The target is a bacterial protein annotated as containing a polymerase nucleotidyl transferase domain, and the chain used here may be only one domain of it. The binder is a 63-residue minibinder. Every structure and outcome below is computed, so real binding could differ from what the models predict.

Target sequence: MTAEPKVPSRATAGGEAPVPTPAEDPAAILAEQQALQAEADEAVGDLGLAGLLAKCGEPVRVGSSALGLMVRRDIDITVVCPDLGAGAPKAVADIGAALAVHDRVRQVRFRDDTGHWNTDPMYPDGLYLGVEYRSAAGREWTLDIWFVDEPDRQPDLAHVRALPPRLTDAHRVRILRIKRALAARPGDGTPGYDVYRAVLDHEVTTPEEFDAWRTGTAG

The site has three kinds of surface. A target helix running from Pro89 to Val101 offers small, mostly nonpolar residues such as Ala93, Ala97 and Ala100. Beside it, the strand from Arg106 to Asp113 alternates between charged residues (Arg109, Arg111, Asp113) and nonpolar ones (Val108, Phe110). Farther out lie the loop from Trp117 to Tyr123 and strands carrying Glu132, Asp144 and Trp146.

Starting binder sequence: MKISTEKLRFVIAPDDDGRDPRNPGNPVLVFRRDEDNDEELDDDDIEEILKLFPKEASILLSL

Predicted complex (target, then binder):
Amino acid sequence: MTAEPKVPSRATAGGEAPVPTPAEDPAAILAEQQALQAEADEAVGDLGLAGLLAKCGEPVRVGSSALGLMVRRDIDITVVCPDLGAGAPKAVADIGAALAVHDRVRQVRFRDDTGHWNTDPMYPDGLYLGVEYRSAAGREWTLDIWFVDEPDRQPDLAHVRALPPRLTDAHRVRILRIKRALAARPGDGTPGYDVYRAVLDHEVTTPEEFDAWRTGTAG
Amino acid sequence: MKISTEKLRFVIAPDDDGRDPRNPGNPVLVFRRDEDNDEELDDDDIEEILKLFPKEASILLSL
Repeated sequence: MTAEPKVPSRATAGGEAPVPTPAEDPAAILAEQQALQAEADEAVGDLGLAGLLAKCGEPVRVGSSALGLMVRRDIDITVVCPDLGAGAPKAVADIGAALAVHDRVRQVRFRDDTGHWNTDPMYPDGLYLGVEYRSAAGREWTLDIWFVDEPDRQPDLAHVRALPPRLTDAHRVRILRIKRALAARPGDGTPGYDVYRAVLDHEVTTPEEFDAWRTGTAG
Repeated sequence: MKISTEKLRFVIAPDDDGRDPRNPGNPVLVFRRDEDNDEELDDDDIEEILKLFPKEASILLSL
């Protein structure tokens, strides 16, 4: 509801056009991501993940919280292990049990996607911990932690090495606007990487252009 | 031995939350704190779990 004020308000912004809301302002979009990033860093520290995960391998942040492209309270970590041999499932389950007794952890899910349990050829065998964490401020977080011994087959690791040199602030704003629009749609499970490709490789700039691009109607 | 601890309970179930469609129905171990009213597994439940999910059950028993 804009009463279209004429004088002391922002009537000069393209004449009658209202000023951008904080959610549409590029600086506000980047600041919101930075606040999510700071919360993510606090959660990782509170859970003591560096020490726990080091028992199995080298933990590497991946996904949007590593790329600075967050729109949700999700943290992705890949732990590069020497091998996922016979002792690895128990070692990872032990980490899961240790996390599950933390005061702010509500649940930990462990899954073994190795051998015949891994049916997706695009991904290496992996062990998985899914952590539901509620921060001291009362915010719900999901952490997805994958343990792999074939890091060259893990796309998320390639992405965090290859994408940051290509990202400008303008790219980040476009990506965040598109991701926020998708997150507002019930049941939209579009991978973030599809949005990154659309913006970086195909110069997509808006949620509407992204929809056209993914349906192949871009003309 | 490791099915219920002082602070933890767990469930073995198919993973049906739909968030990772790559491997639908794979077994998941769910660790939760003991403040819920979950029951301990009886001998029949343990035997069924060992039969259906022997690898996961072996992990649980070794914890």

In the starting model, binder strand 3 (residues 26 to 33) pairs with the target strand through Leu29 and Phe31, whose backbones hydrogen-bond with those of Phe110 and Val108. The acidic binder residues Asp15, Asp17 and Asp20 face target arginines, and the binder's C-terminal helix lies near the target helix.

The first round tests N23S/F31H on this parent sequence. Binder Asn23, in a loop, hydrogen-bonds to target Asp113 and Thr119. Binder Phe31, in strand 3, lies against Ala93, Gly96, Ala97, Ala100 and Val108. The pair is predicted to reduce affinity, and the parent sequence stays as it was. The variant has no reliable model, so its contacts are unknown; a likely factor is that histidine is more polar than phenylalanine and suits this nonpolar patch less well.

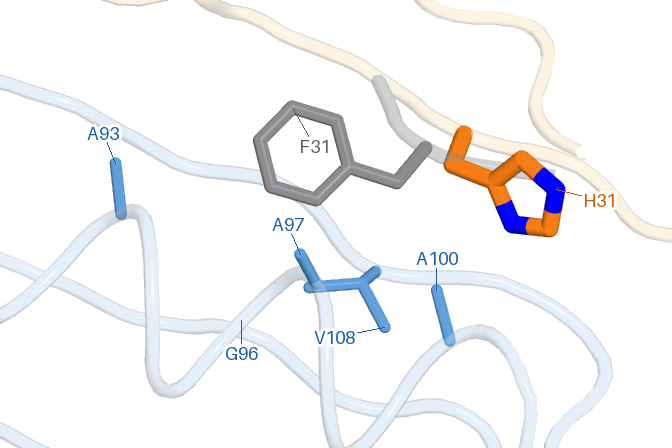
Close-up of binder F31H, with the old side chain in gray, the new one in orange and target residues Ala93, Gly96, Ala97, Ala100 and Val108 in blue. The close-ups each come from a single predicted structure, whose polar contacts are dashed; the text counts only contacts that most of the models share.

The next round makes K7L/D20W. Lys7 has no steady contact with the target, while Asp20, in a binder loop, forms a salt bridge with target Arg111. The double edit is predicted to diminish binding and is not kept. Its placement is again uncertain, but tryptophan carries no charge and cannot replace the salt bridge, which may be part of the cost.

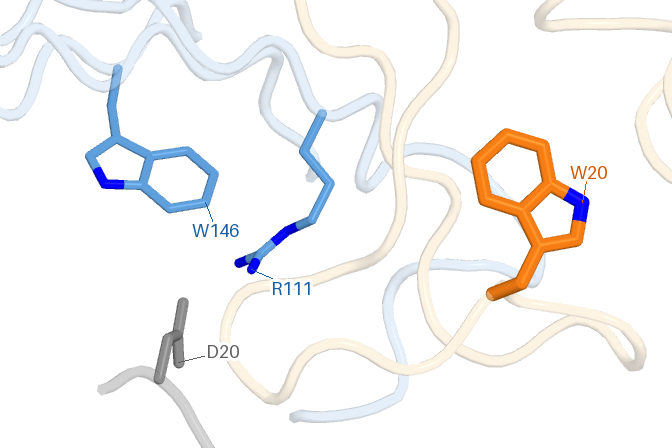
Close-up of binder D20W laid onto the earlier pose, with target Arg111 and Trp146.

D17T/P27M follows. Asp17, in a loop, forms a salt bridge with target Arg109, and Pro27, at the start of strand 3, rests on target Trp117. The modelled interface deteriorates, so both original residues remain. No dependable pose shows what the new side chains do. Threonine is neutral, so losing the charge pairing with Arg109 is a plausible contributor.

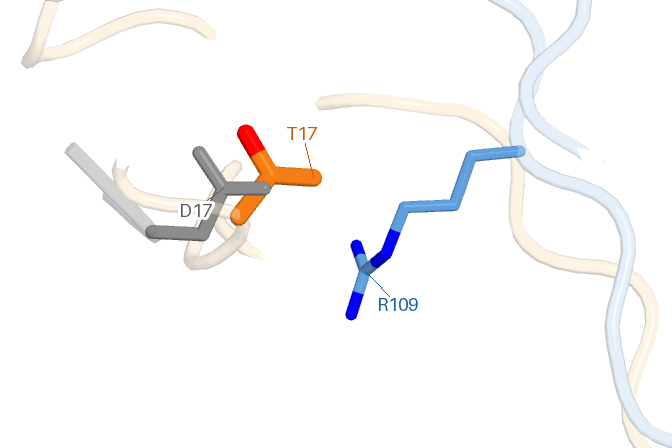
Close-up of binder D17T beside target Arg109.

The fourth round tries R32E/E39D. Arg32, in strand 3, lies against target Gln107 without a hydrogen bond, and Glu39, in a loop, touches nothing steadily. This pair is expected to enhance affinity, and both edits enter the parent sequence. Glu32 now hydrogen-bonds to Gln107, which may account for some of the gain, while Asp39 still makes no steady contact.

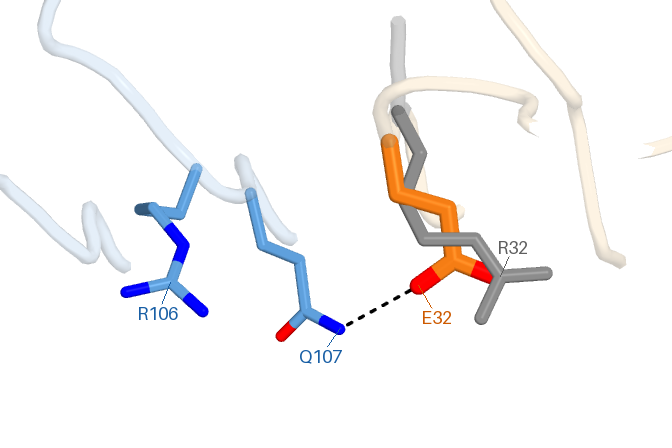
Close-up of binder R32E, with target Arg106 and Gln107.

On this updated parent, the edit is R22L/R33P. Arg22, in a loop, lies against target Tyr123 and Trp146, and its backbone hydrogen-bonds to Arg111. The side chain of Arg33, in strand 3, hydrogen-bonds to the backbone of Val101 and His102. The change is predicted to be severely damaging and is dropped. The model gives no trustworthy contacts for the variant, though neither leucine nor proline has a side chain able to hydrogen-bond as arginine's does.

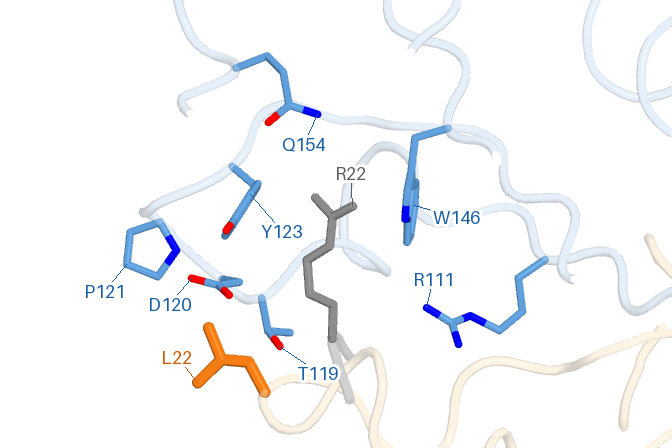
Close-up of binder R22L laid onto the earlier pose, with target Arg111, Thr119, Asp120, Pro121, Tyr123, Trp146 and Gln154.

D20L/L29E comes next. Asp20 now hydrogen-bonds to target Trp146 and also touches Tyr128, though it sits near the like-charged Asp144. Leu29, in the middle of strand 3, lies against target Phe110 and pairs with it backbone to backbone. Together the edits are predicted to destabilize the complex strongly, and the parent sequence is unchanged. With no firm pose to read, the simplest inference is that a charged glutamate is a poor neighbor for Phe110.

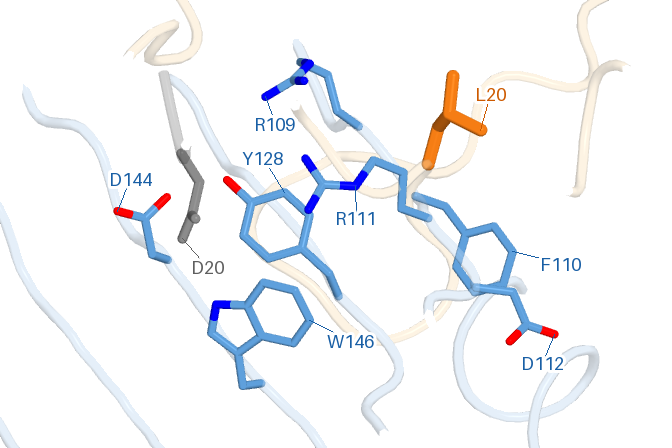
Close-up of binder D20L laid onto the earlier pose, with target Arg109, Phe110, Arg111, Asp112, Tyr128, Asp144 and Trp146.

The seventh round combines V28I/L29E. Val28, in strand 3, lies against target Arg109, and Leu29 has the same Phe110 contacts as before. Affinity is expected to fall sharply, and neither edit is carried forward. The new arrangement cannot be read with confidence. Glutamate at 29 is common to this round and the previous one, which fits a mismatch between its charge and Phe110, but neither round tests it alone.

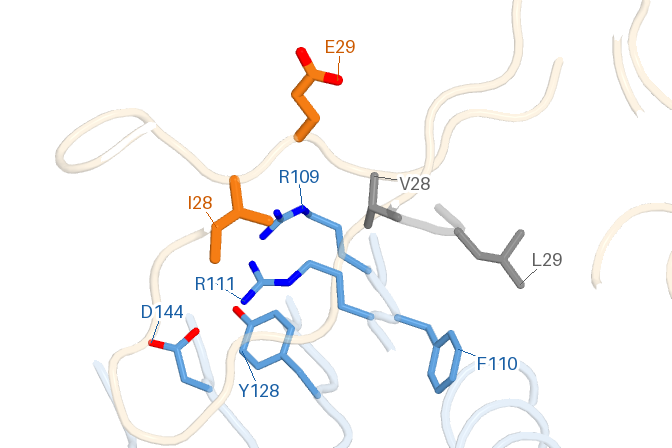
Close-up of binder V28I/L29E laid onto the earlier pose, with target Arg109, Phe110, Arg111, Tyr128 and Asp144.

N23Y/R33H returns to two positions already seen. Asn23 hydrogen-bonds to target Asp113 and Thr119, including the backbone of Thr119, and Arg33 reaches the backbone of Val101 and His102. The prediction is a large loss of binding, and the parent sequence keeps Asn23 and Arg33. Where the new side chains settle is unclear. Tyrosine is much bulkier than asparagine and may not fit among the same polar partners.

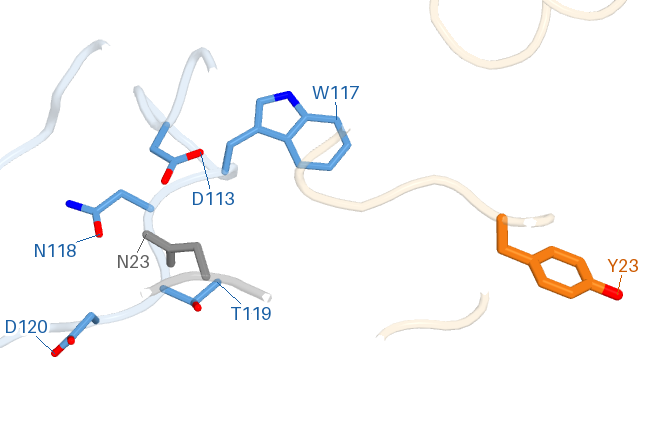
Close-up of binder N23Y laid onto the earlier pose, with target Asp113, Trp117, Asn118, Thr119 and Asp120.

The ninth round changes the C-terminal helix with L50K/S62G. Leu50 has no steady target contact, and Ser62 touches target Lys90. The edits are predicted to boost binding by a wide margin, and both are kept. The whole pose shifts: Lys50 now lies against Val101, Gly62 touches nothing, Arg19 gains a salt bridge with Asp144, and Asn23 gains hydrogen bonds to Asn118 and the backbone of Asp120. Contacts from Leu8 to Ala100 and Val101, and from Asn26 to Trp117, disappear. The new charge pairing at Arg19 may help, but with so much moving, the gain cannot be assigned to either edit.

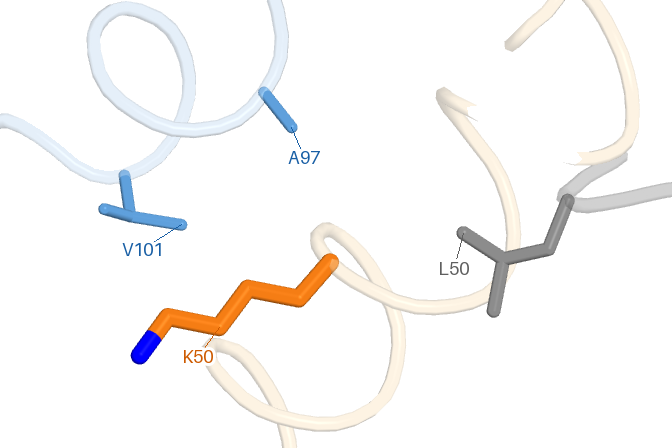
Close-up of binder L50K, with the old binder laid onto the new pose and target Ala97 and Val101 shown.

From this shifted parent, the edit is E32W/F53D. Glu32 hydrogen-bonds to target Gln107. Phe53, in the C-terminal helix, sits among Ala93, Gly96, Ala97, Val108 and Phe110. The modelled interface deteriorates badly, and Glu32 and Phe53 are retained. The variant's position is not well defined, but a charged aspartate is a poor match for the nonpolar surroundings that Phe53 fills.

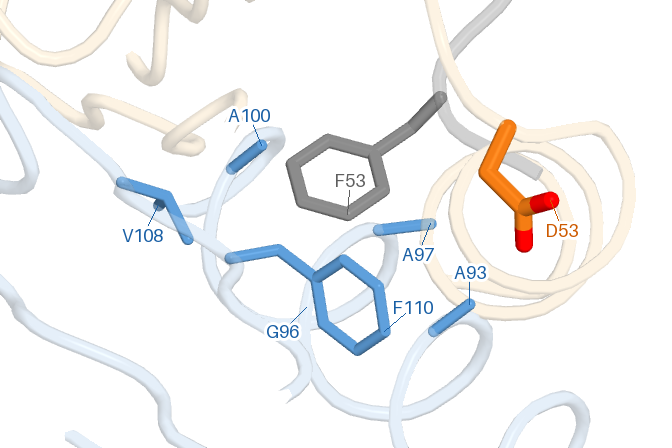
Close-up of binder F53D laid onto the earlier pose, with target Ala93, Gly96, Ala97, Ala100, Val108 and Phe110.

P54L/E56L stays in the same helix. Pro54 touches target Ala97, and Glu56 has no steady contact. The pair is predicted to be advantageous, and both leucines join the parent sequence. Leu54 reaches Ala93 and Asp94 as well as Ala97, so a larger nonpolar contact is a reasonable explanation. Leu56 still touches nothing steadily, and its share is unknown.

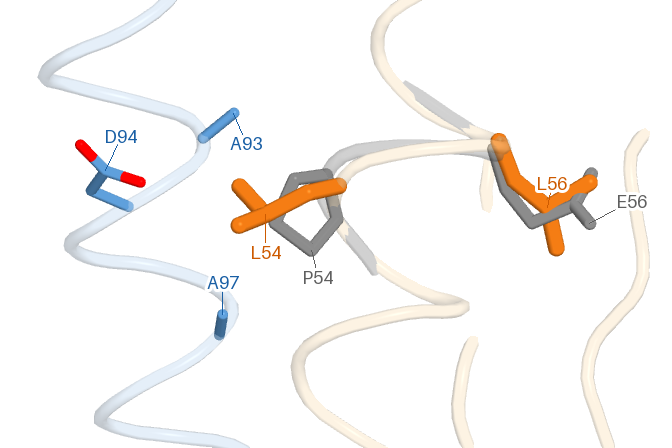
Close-up of binder P54L/E56L, with target Ala93, Asp94 and Ala97.

N26Q/F31M goes back to strand 3. Asn26 hydrogen-bonds to target Asp113 and to the backbone of Trp117, while Phe31 lies against Ala100 and pairs with the backbone of Val108. Binding is predicted to weaken, and the parent sequence stands. Gln26 keeps the Asp113 bond but swaps the backbone of Trp117 for that of Asp112. Met31 keeps its pairing and even adds contacts with Gln107 and Val108. Nearby, Asp15 loses its contact with Arg111 and Asn23 its packing against Asp113. These changes do not clearly explain the result.

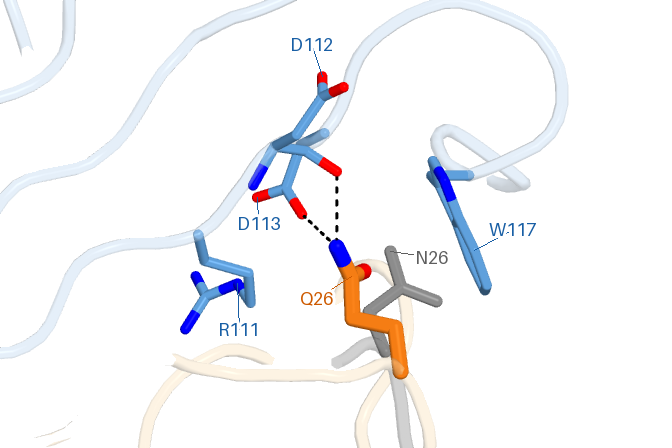
Close-up of binder N26Q, with target Arg111, Asp112, Asp113 and Trp117.

In the next round, K50I/G62E is made. Lys50 lies against target Ala97 and Val101, and Gly62 makes no steady contact. The complex is predicted to be more stable, and both edits are carried forward. Ile50 touches the same two residues, and as a nonpolar side chain it suits them better than a charged lysine, a likely reason for the gain. Glu62 remains without a steady contact, so its effect is open.

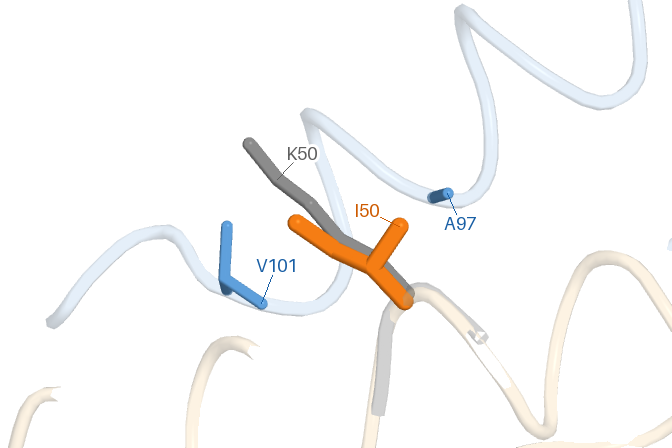
Close-up of binder K50I, with target Ala97 and Val101.

R19H/N23L then tests the polar loop. Arg19 forms salt bridges with target Glu132 and Asp144 and hydrogen-bonds to Tyr128. Asn23 hydrogen-bonds to Asp113, Asn118 and Thr119, and to the backbone of Thr119 and Asp120. The edits are expected to reduce affinity, and the parent sequence is left alone. His19 makes only a marginal contact with Arg109, and Leu23 only a marginal one with Thr119. Losing so many charged and polar contacts is the likely cause, though the two positions are not separated.

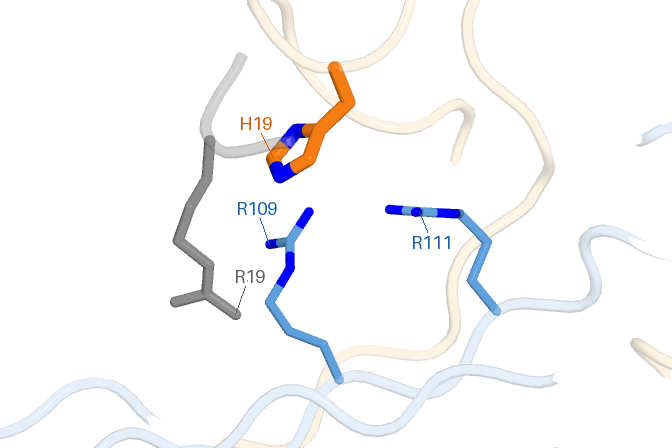
Close-up of binder R19H, with the old binder laid onto the new pose and target Arg109 and Arg111 shown.

With D20N/L54K, one edit falls in the loop and one in the helix. Asp20 hydrogen-bonds to target Trp146 but sits near Asp144, and Leu54 lies against Ala93, Asp94 and Ala97. The pair is predicted to be tolerated, with affinity about level, and the parent sequence does not change. Asn20 keeps its packing on Trp146 without the hydrogen bond. Lys54 gives up Ala93 but gains a salt bridge with Asp94. Gains and losses may roughly cancel.

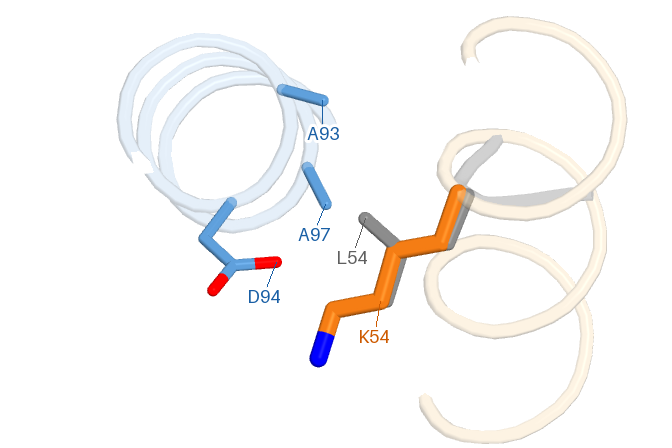
Close-up of binder L54K, with target Ala93, Asp94 and Ala97.

N26K/L60K places a lysine at each of two contact positions. Asn26 hydrogen-bonds to target Asp113 and the backbone of Trp117, and Leu60, in the C-terminal helix, lies against Phe110. Binding is predicted to diminish greatly, and neither lysine is kept. Lys26 does form a salt bridge with Asp113 and keeps the Trp117 backbone bond, but it also comes near the like-charged Arg111. Lys60 loses Phe110, and Arg19 loses its salt bridge with Glu132. Swapping a nonpolar contact for an unpartnered charge at 60 is a plausible part of the loss.

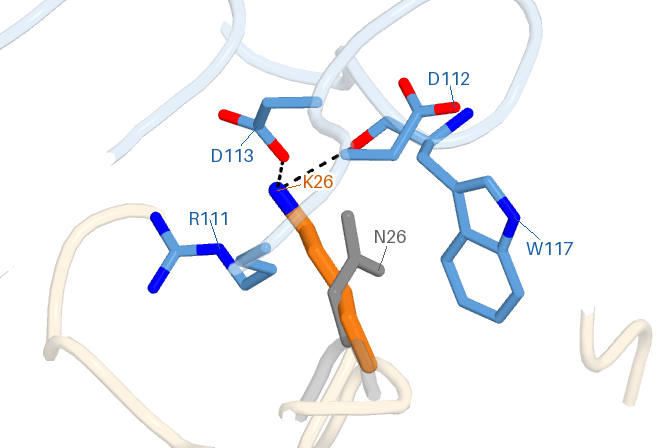
Close-up of binder N26K, with target Arg111, Asp112, Asp113 and Trp117.

I49N/F53L again alters the helix. Ile49 lies against target Val101, and Phe53 against Ala93, Gly96, Ala97 and Val108. The double edit is predicted to be highly damaging, so the parent sequence keeps Ile49 and Phe53. Asn49 has no steady contact and Leu53 retains only Ala97, while Asp17 loses its salt bridge with Arg109 and Leu29 its packing on Phe110. The smaller nonpolar contact area probably matters, but the two edits cannot be weighed separately.

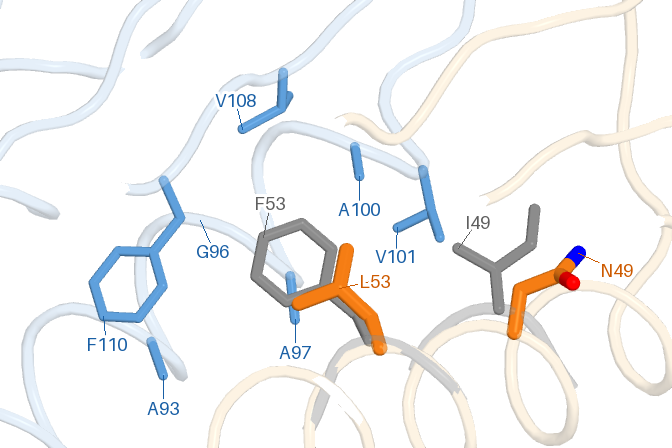
Close-up of binder F53L/I49N, with target Ala93, Gly96, Ala97, Ala100, Val101, Val108 and Phe110.

The best design overall is therefore the parent sequence left by K50I/G62E. It differs from the start by R32E, E39D, L50I, P54L, E56L and S62E, and is predicted to bind far better than the starting design, with a confidently modelled interface.

Final binder sequence: MKISTEKLRFVIAPDDDGRDPRNPGNPVLVFERDEDNDDELDDDDIEEIIKLFLKLASILLEL

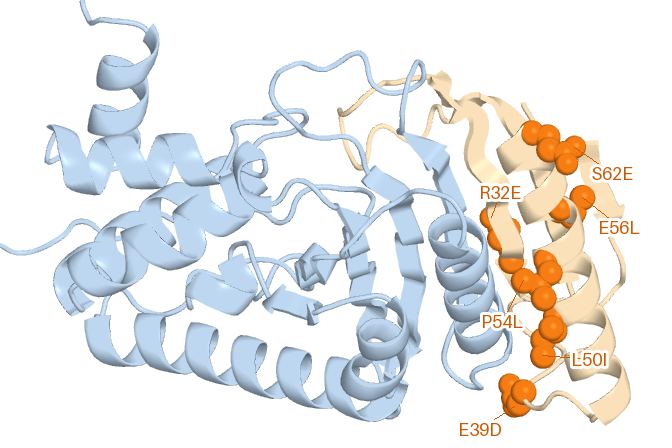
The whole final complex, with the target in pale blue, the binder in pale orange and the side chains that differ from the start as orange spheres.

For this target, the predictions favor a binder with a nonpolar helix face, a paired strand and a polar, charged loop. On the helix, positions 49, 50, 53, 54 and 60 meet Ala93, Ala97, Val101, Val108 and Phe110. Nonpolar side chains suit them, with a large aromatic at 53, where aspartate and leucine both appear in strongly losing pairs. Position 54 is more forgiving: lysine, which can pair with Asp94, is tolerated there alongside D20N.

On the strand, the predictions favor leucine at 29 against Phe110, phenylalanine at 31 and a residue at 32 that can hydrogen-bond to Gln107, as glutamate does. Asn26 and Arg33 are also best left alone, since every replacement tried at either falls in a losing pair. In the loops, acidic residues at 15 and 17 answer Arg109 and Arg111, Arg19 answers Glu132 and Asp144, and Asn23 holds a polar cluster that serine, tyrosine and leucine do not replace in the pairs tried.

What to avoid is a charge facing Phe110 or the alanine-rich helix without a partner, and a nonpolar side chain where the loop makes salt bridges or hydrogen bonds. Because every round changes two residues, these are leanings rather than isolated effects, and the contributions of positions 39, 56 and 62, which have no steady target contact in the final model, remain unresolved.